Researcher: The target is an ABM domain-containing protein: MIIRWWRAVAGSDAVLQQYAAHLERNTFAEMAELPGHLGATIAVKVGGTDNELVVTSLWSDLDAAGHFEQGAFDDAVVKPSTQKLLKSFDLKVEYFETLVTTGILDKD

The starting antibody Fv, numbered sequentially along each chain: VH: QVQLQQSGAELVRPGTSVKISCKASGYFSKSLAIGWVKQRPGHGLEWIGDIYLGDGEANYNEKFKGKATLTADTSSSTAYMQLSSLTSEDSAVYFCATPVRYREYWGQGTTLTVSS VL: DIQMTQSSSSFSVSLGDRTTITCKASEDVEVFFAWFQQKPGNAPRLLISGADSLQTGVPSRFSGSGSGKDYTLSITSLQTEDVATYYCQQFYSDPETFGGGTKLEIK

Predicted starting complex, target first:
Amino acid sequence: MIIRWWRAVAGSDAVLQQYAAHLERNTFAEMAELPGHLGATIAVKVGGTDNELVVTSLWSDLDAAGHFEQGAFDDAVVKPSTQKLLKSFDLKVEYFETLVTTGILDKD
Amino acid sequence: QVQLQQSGAELVRPGTSVKISCKASGYFSKSLAIGWVKQRPGHGLEWIGDIYLGDGEANYNEKFKGKATLTADTSSSTAYMQLSSLTSEDSAVYFCATPVRYREYWGQGTTLTVSS
Amino acid sequence: DIQMTQSSSSFSVSLGDRTTITCKASEDVEVFFAWFQQKPGNAPRLLISGADSLQTGVPSRFSGSGSGKDYTLSITSLQTEDVATYYCQQFYSDPETFGGGTKLEIK
């Protein structure tokens, strides 16, 4: 299983909450239709004052995660609208291969 | 810091074409998209479209399809807008702009005058 | 297309006063919304994105608020350099669209 990890900072909590809702209705809905997609979440850093968020998606393998990519393997191609909305964001995504999964992450 | 430098003012006749350039410097990314905006007195600001410098993928306002053609030269970090079949309604200031890392950078504008 | 309506085309204001400019979208734009400042002969300058997120280098006397269809720009303690035309923009849905502009003038 592959974890795709992308981080950003919203300019306010209101923007963060609205961006999360937007992802749920649009990007996450689209990813749910892709082969090998296993789930996604957006989370805010606990205890921070800067509205740091992480978008995490789970894929059966790296080739499946590649269906979402628009550029080089690890380039984060960020839409102009997202670049205008968010205070900062990663230019590269990070991929992790899981070694052990348990509980709700165990996708048999 | 990103800078956008546009080509100079154009004075052209109706029925011709013109090509306006917008060169980006100071930063380059495959996510860098150059947007184009038309401004006429009394008509406000109109978004024409945008283009990714990395792959040349363009999106257009339907109103400008057939009028404007967006292209990119990745090696020179330059976006181009060609305006065809020019009429007096195309006389305007044309801006390029790009959102980069919470900022938005604008070119200085290119004044196009279409005169018979 | 999403229409952006600024209810006033101009305001006359005194230096040091608080001023509020409003913009209404024809559809919910989910804070994909911005305010621009433009002075004669210059390109527009982005002031606020995400309805309330002040851009770096913009004075703290500027602030934005709103959600859904209704958005406001506030300027506290108006300065001479704030005399300009202010445009709202939605970037939620293509085509991106701008309001008609609101010109601030000094009394």

Modeller: All structures and binding effects here are computed, and none comes from an experimental measurement.

Researcher: Round 1 is H:Tyr52Phe, L:Phe32Asn and L:Ser49Asp. Binder residue H:Tyr52 rests on the target's Pro80, L:Phe32 lies against His22, Ser81 and Leu85, and L:Ser49 hydrogen-bonds to the Lys84 backbone. Does the binder hold on any differently?

Modeller: Yes, it is predicted to lose hold badly, with no reliable placement on the target. Removing the L:Phe32 ring or putting a charge beside the target's backbone could be costly, but the mutations can't be separated. The starting design remains the template. Throughout, residues without an H: or L: prefix are the target's.

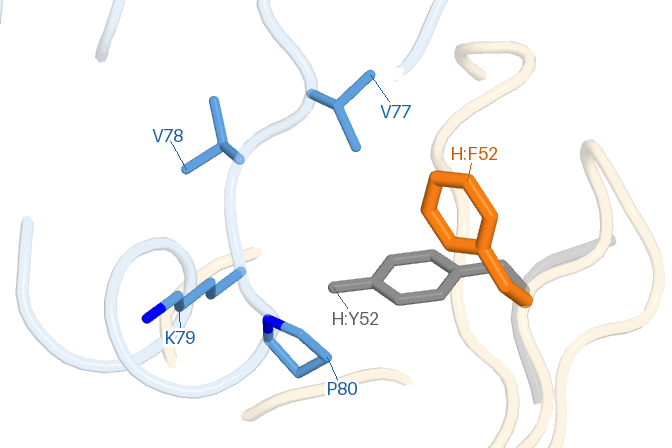
H:Tyr52Phe near Val78 and Pro80, overlaid on the template's pose, with the old side chain gray, the new one orange and target residues blue. Here and below, any dashes link polar atoms that lie close in one sampled model; the text follows the consensus of the predictions, so the two can differ.

Researcher: Round 2 is H:Lys30Arg, H:Ser31Ile and H:Val100Ile. H:Lys30 forms a salt bridge with Asp75, and H:Val100 grazes Gln83. H:Ser31 hydrogen-bonds to the Ala76 and Val78 backbone and, through its own backbone, to Gln83. Gain, loss or wash?

Modeller: A large predicted loss, with no dependable pose. Isoleucine's side chain cannot make serine's hydrogen bonds, which may be the trouble.

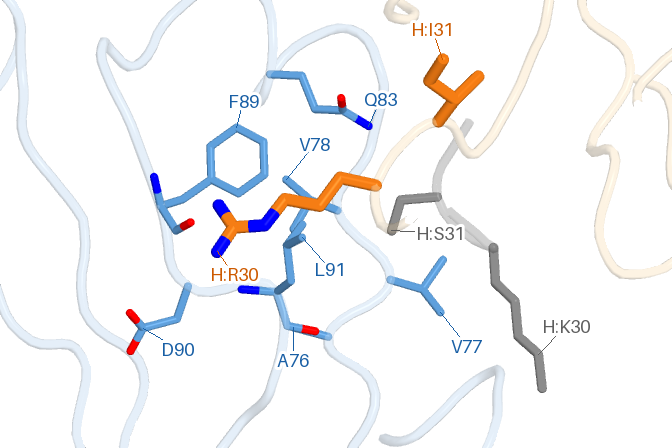
H:Lys30Arg and H:Ser31Ile near Ala76, Val78 and Gln83, overlaid on the template's pose.

Researcher: Round 3 is H:Tyr52Leu, L:Gly50Asp and L:Glu96Gly. H:Tyr52 meets Pro80, L:Gly50 brushes Val15 and Leu85, and L:Glu96 just reaches Lys84. Improvement or regression?

Modeller: A severe predicted regression, and the pose is uncertain. An aspartate beside nonpolar Val15 and Leu85 is one plausible cause.

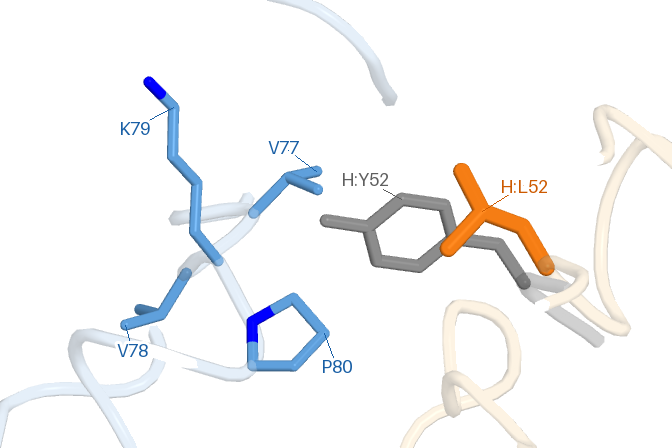
H:Tyr52Leu near Val78 and Pro80, overlaid on the template's pose.

Researcher: Round 4 is H:Ser31Gln, H:Arg101Tyr and L:Ser53Val. H:Ser31 bonds to Ala76, Val78 and Gln83. H:Arg101 skims Gln83, Lys87, Phe89 and Leu91, while L:Ser53 skims Gly11, Ser12 and Val15. Is the interaction likely to be reinforced?

Modeller: Yes, greatly, by prediction, and this becomes the template. H:Tyr101 lies along the strand residues Lys87, Ser88 and Phe89 and makes a backbone-to-backbone hydrogen bond with Gln83. H:Gln31 keeps the Ala76 and Gln83 bonds and reaches Leu91. L:Val53 meets Gly11, and H:Ala33 now touches Pro80. A neutral ring probably suits that strand better than a positive charge near Lys87, though the credit belongs to the set.

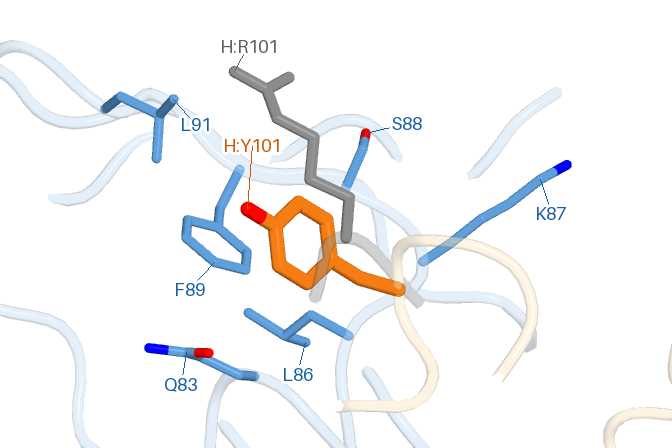
H:Arg101Tyr beside Gln83, Lys87, Ser88 and Phe89.

Researcher: Round 5 is H:Tyr52Glu and L:Phe32Trp. H:Tyr52 touches Pro80 and now bonds to the Val78 backbone, while L:Phe32 covers His22, Ser81 and Leu85. Would ordering this give me a better binder?

Modeller: No, a worse one is predicted. L:Trp32 adds Tyr19 and Thr82, but H:Glu52 only grazes Gln70. The bonds from H:Gln31 to Gln83 and L:Glu30 to His22 also go. The bigger ring may displace its neighbors, or the lost tyrosine contacts may outweigh its gains.

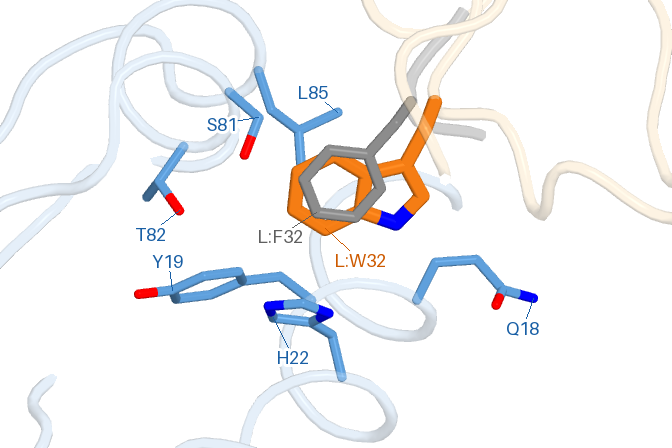
L:Phe32Trp among Tyr19, His22, Ser81, Thr82 and Leu85.

Researcher: Round 6 is H:Ser29Gly, H:Asp50Ser and L:Phe91Tyr. H:Ser29 brushes Leu91, H:Asp50 brushes Pro80, and L:Phe91 sits against Ser81, Lys84 and Leu85. Does the hold change?

Modeller: Yes, the predicted hold is far weaker, and no trustworthy pose emerges. The added hydroxyl might fit poorly against that helix, but the contacts don't settle it.

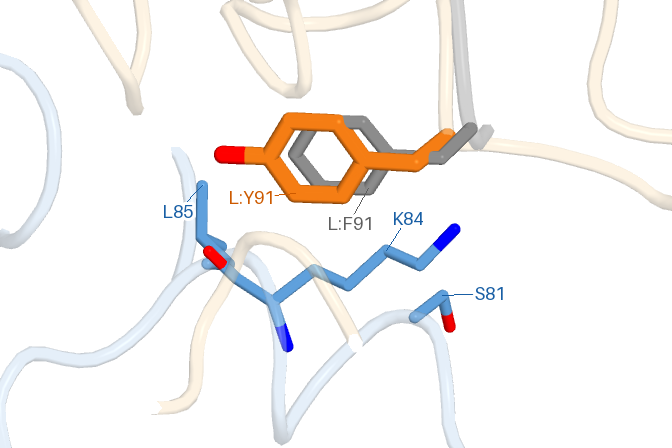
L:Phe91Tyr near Ser81, Lys84 and Leu85, overlaid on the template's pose.

Researcher: Round 7 is H:Lys30Gly, H:Ala33Tyr and H:Tyr102Gly. H:Lys30 pairs with Asp75, H:Ala33 touches Pro80, and H:Tyr102 has no stable contact in this template. Gain, loss or wash?

Modeller: A predicted gain, so it becomes the template. H:Gly102 makes backbone-to-backbone hydrogen bonds with Gln83 and Leu86. H:Tyr33 rests on Pro80, which H:Tyr52 leaves. The new bonds and a ring against proline may more than repay the lost Asp75 salt bridge.

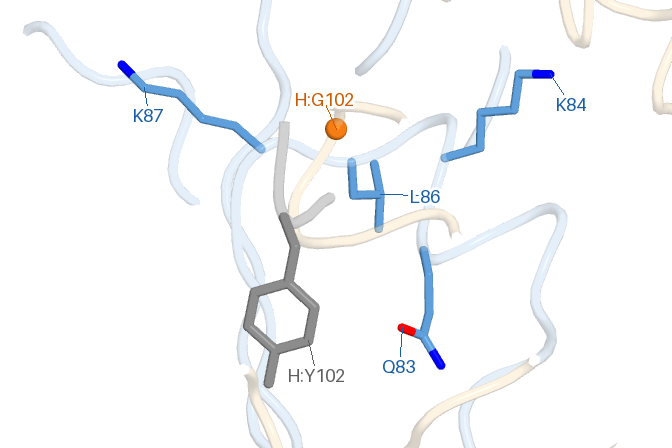
H:Tyr102Gly near Gln83 and Leu86, with the previous binder overlaid on the new pose.

Researcher: Round 8 is L:Ser49Thr, L:Gly50Pro and L:Phe91Tyr. L:Ser49 bonds to the Lys84 backbone, L:Gly50 skims Val15 and Leu85, and L:Phe91 contacts Ser81, Lys84 and Leu85. Improvement or regression?

Modeller: A predicted regression. L:Tyr91 keeps those partners and L:Pro50 presses against Val15 and Leu85. However, L:Thr49 touches Lys84 without the hydrogen bond, and L:Asp52 loses its bond to Ser12. Extra packing seems a poor trade for those bonds, even with a new one from H:Gln31 to the Leu91 backbone.

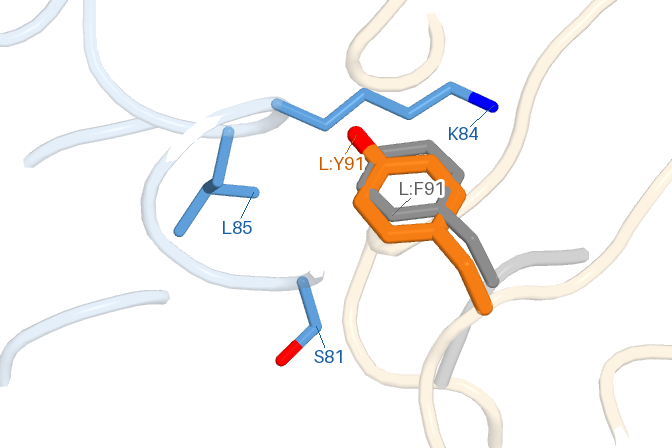
L:Phe91Tyr beside Ser81, Lys84 and Leu85.

Researcher: Round 9 is H:Tyr33Ile, L:Val31Ile and L:Phe91Asn. H:Tyr33 meets Pro80, L:Val31 meets Gln18, and L:Phe91 spans Ser81, Lys84 and Leu85. Is the interaction likely to be reinforced?

Modeller: No, it is predicted to be badly undermined. H:Ile33 keeps Pro80 and L:Ile31 adds Tyr19 and Leu85, but L:Asn91 retains only Ser81. H:Gln31 also loses its bonds to Ala76, Val78 and Gln83. Small, polar asparagine probably cannot replace the ring's coverage.

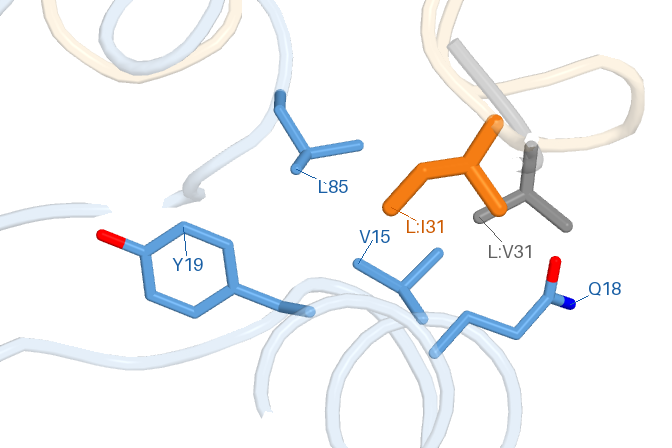
L:Val31Ile beside Gln18, Tyr19 and Leu85.

Researcher: Round 10 is H:Ser29Tyr, L:Glu30Ile and L:Phe91Ile. H:Ser29 touches Leu91, and L:Phe91 has the same helix contacts. L:Glu30 hydrogen-bonds to His22 and forms a salt bridge with Arg25. Would ordering this give me a better binder?

Modeller: No, a far worse one is expected, with no convincing pose. Isoleucine cannot supply either of L:Glu30's polar interactions, and losing the L:Phe91 ring may compound that.

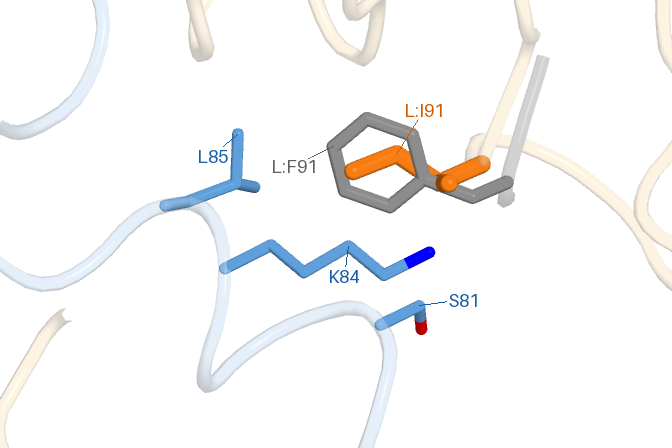
L:Phe91Ile near Ser81, Lys84 and Leu85.

Researcher: Round 11 is H:Gly102Tyr, L:Asp52Ile and L:Phe91Trp. H:Gly102 bonds to the Gln83 and Leu86 backbone, L:Asp52 bonds to Ser12, and L:Phe91 covers Ser81, Lys84 and Leu85. Does the binder hold on differently?

Modeller: Yes, it loses much of its predicted hold. H:Tyr102 keeps the backbone bonds, so they don't require glycine, and rests against Leu86 and Lys87. L:Trp91 adds a bond to the Ser81 backbone, and L:Glu96 pairs with Lys84. But L:Ile52 lets go of Ser12, and H:Gln31 loses its Gln83 bond. Those losses may matter, though the contacts don't explain so large a drop.

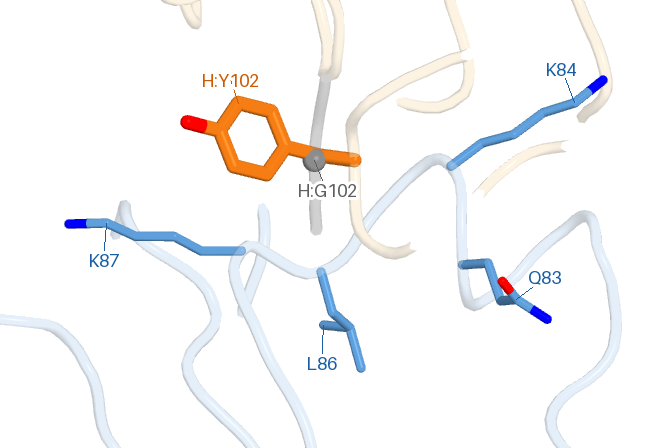
H:Gly102Tyr beside Gln83, Leu86 and Lys87.

Researcher: Round 12 is H:Gly102Leu, L:Val53Trp and L:Phe91Val. H:Gly102 bonds to Gln83 and Leu86, L:Val53 touches Gly11, and L:Phe91 lies over Ser81, Lys84 and Leu85. Gain, loss or wash?

Modeller: A large predicted loss. L:Trp53 spreads onto Leu85, Leu86 and Lys87, but H:Leu102 makes no lasting contact. L:Val91 and H:Pro99 both come off Lys84, and H:Gln31 loses its Gln83 bond. The tryptophan may crowd the heavy-chain loop away from the target.

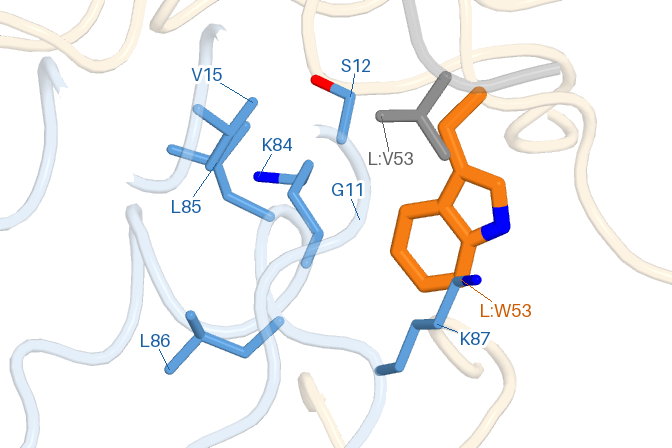
L:Val53Trp beside Gly11, Leu85, Leu86 and Lys87.

Researcher: Round 13 is H:Tyr33Arg and L:Glu30Gln. H:Tyr33 rests on Pro80, and L:Glu30 engages His22 and Arg25. Improvement or regression?

Modeller: A steep predicted regression, without a reliable pose. Glutamine lacks the charge to pair with Arg25, and arginine may suit nonpolar Pro80 poorly. Either could be responsible.

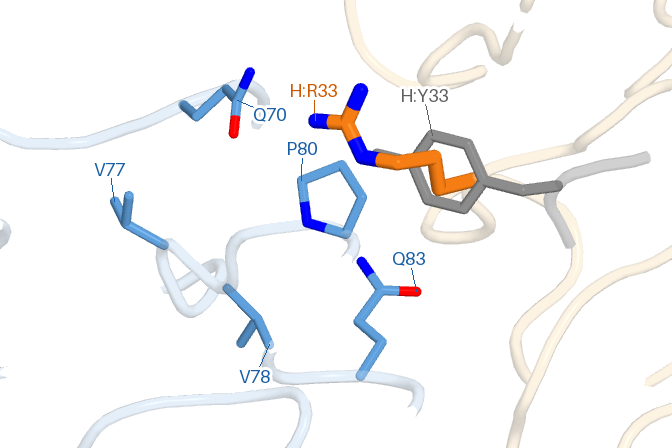
H:Tyr33Arg near Val78, Pro80 and Gln83.

Researcher: Round 14 is H:Ser29Leu, H:Gly102Ser and L:Tyr92Leu. H:Ser29 touches Leu91, H:Gly102 bonds to Gln83 and Leu86, and L:Tyr92 leans on His22. Is the interaction likely to be reinforced?

Modeller: No, it is predicted to stay about as it is, so the template stands. H:Leu29 still meets Leu91. H:Ser102 keeps both bonds and adds one to the Lys87 backbone, while L:Leu92 only grazes His22. Small gains and losses may cancel.

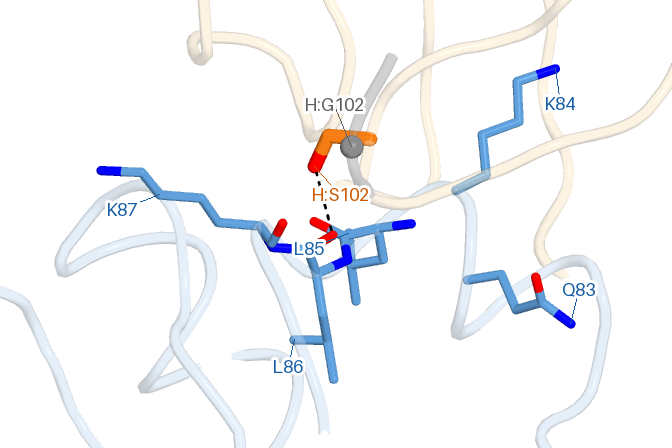
H:Gly102Ser beside Gln83, Leu86 and Lys87.

Researcher: Round 15 is H:Val100Tyr and H:Arg103Asp. H:Val100 brushes Gln83, and H:Arg103 has no persistent contact. Would ordering this give me a better binder?

Modeller: Yes, a better one is predicted, and it becomes the template. H:Tyr100 still only brushes Gln83, H:Asp103 just reaches Lys84, and H:Tyr101 comes off Lys87. These contacts don't explain the gain, although trading positive for negative charge near Lys84 could help.

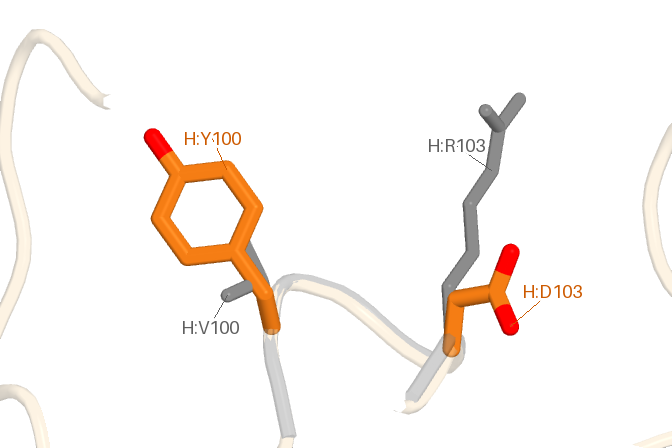
H:Val100Tyr and H:Arg103Asp, with no target residue close enough to be drawn.

Researcher: Round 16 is H:Asp55Ser and L:Asp52Glu. H:Asp55 has no regular target partner, and L:Asp52 bonds to Ser12. Does the hold change?

Modeller: Not really; the predicted hold is about the same, and the template stays. H:Ser55 also has no partner, while L:Glu52 keeps the Ser12 bond and packs against that residue. H:Tyr101 regains Lys87 and L:Val31 reaches Leu85. Either acid seems to serve at L:52.

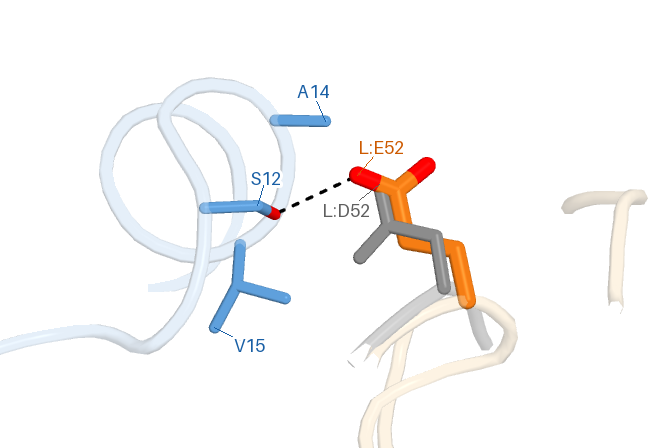
L:Asp52Glu beside Ser12, Ala14 and Val15.

Researcher: Which design is best overall?

Modeller: The round 15 template, which carries the mutations from rounds 4, 7 and 15. It is predicted to bind far better than the start, with a confidently modelled interface: VH: QVQLQQSGAELVRPGTSVKISCKASGYFSGQLYIGWVKQRPGHGLEWIGDIYLGDGEANYNEKFKGKATLTADTSSSTAYMQLSSLTSEDSAVYFCATPYYGDEYWGQGTTLTVSS VL: DIQMTQSSSSFSVSLGDRTTITCKASEDVEVFFAWFQQKPGNAPRLLISGADVLQTGVPSRFSGSGSGKDYTLSITSLQTEDVATYYCQQFYSDPETFGGGTKLEIK

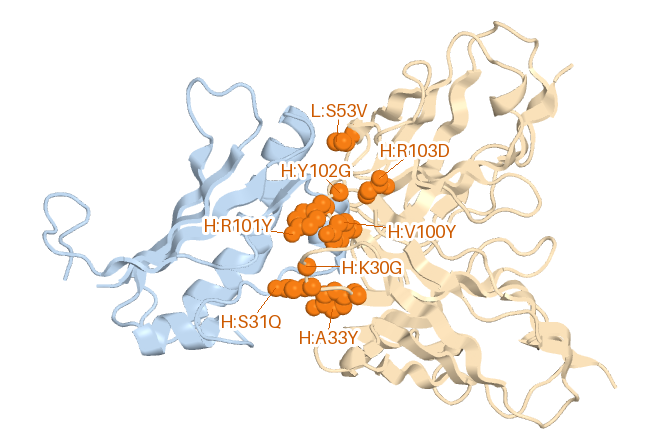
The final complex, with the target pale blue, the binder pale orange and side chains that differ from the start as orange spheres.

Researcher: What does this target want from a binder?

Modeller: The predictions favor enclosing the target from Pro80 to Leu85. Aromatic rings cover it at H:Tyr33, L:Phe32 and L:Phe91, with H:Pro99 packed alongside. Lys84 takes a salt bridge from H:Glu104, a hydrogen bond from L:Gln89 and a bond to its backbone from the small L:Ser49.

Around that core, they favor a polar H:Gln31 bonding to Ala76, Val78 and Gln83, and an aromatic H:Tyr101 against Ser88 and Phe89. Glycine or serine at H:102 pairs with the Gln83 and Leu86 backbone. Acids suit L:30, facing His22 and Arg25, and L:52, facing Ser12. The Asp75 salt bridge appears dispensable.

They disfavor trading hydrogen bonds for bulk, and every variant replacing L:Phe91, L:Phe32, L:Glu30 or H:Tyr52 fares worse. Since the mutations always come in groups, these preferences at single positions remain inferences.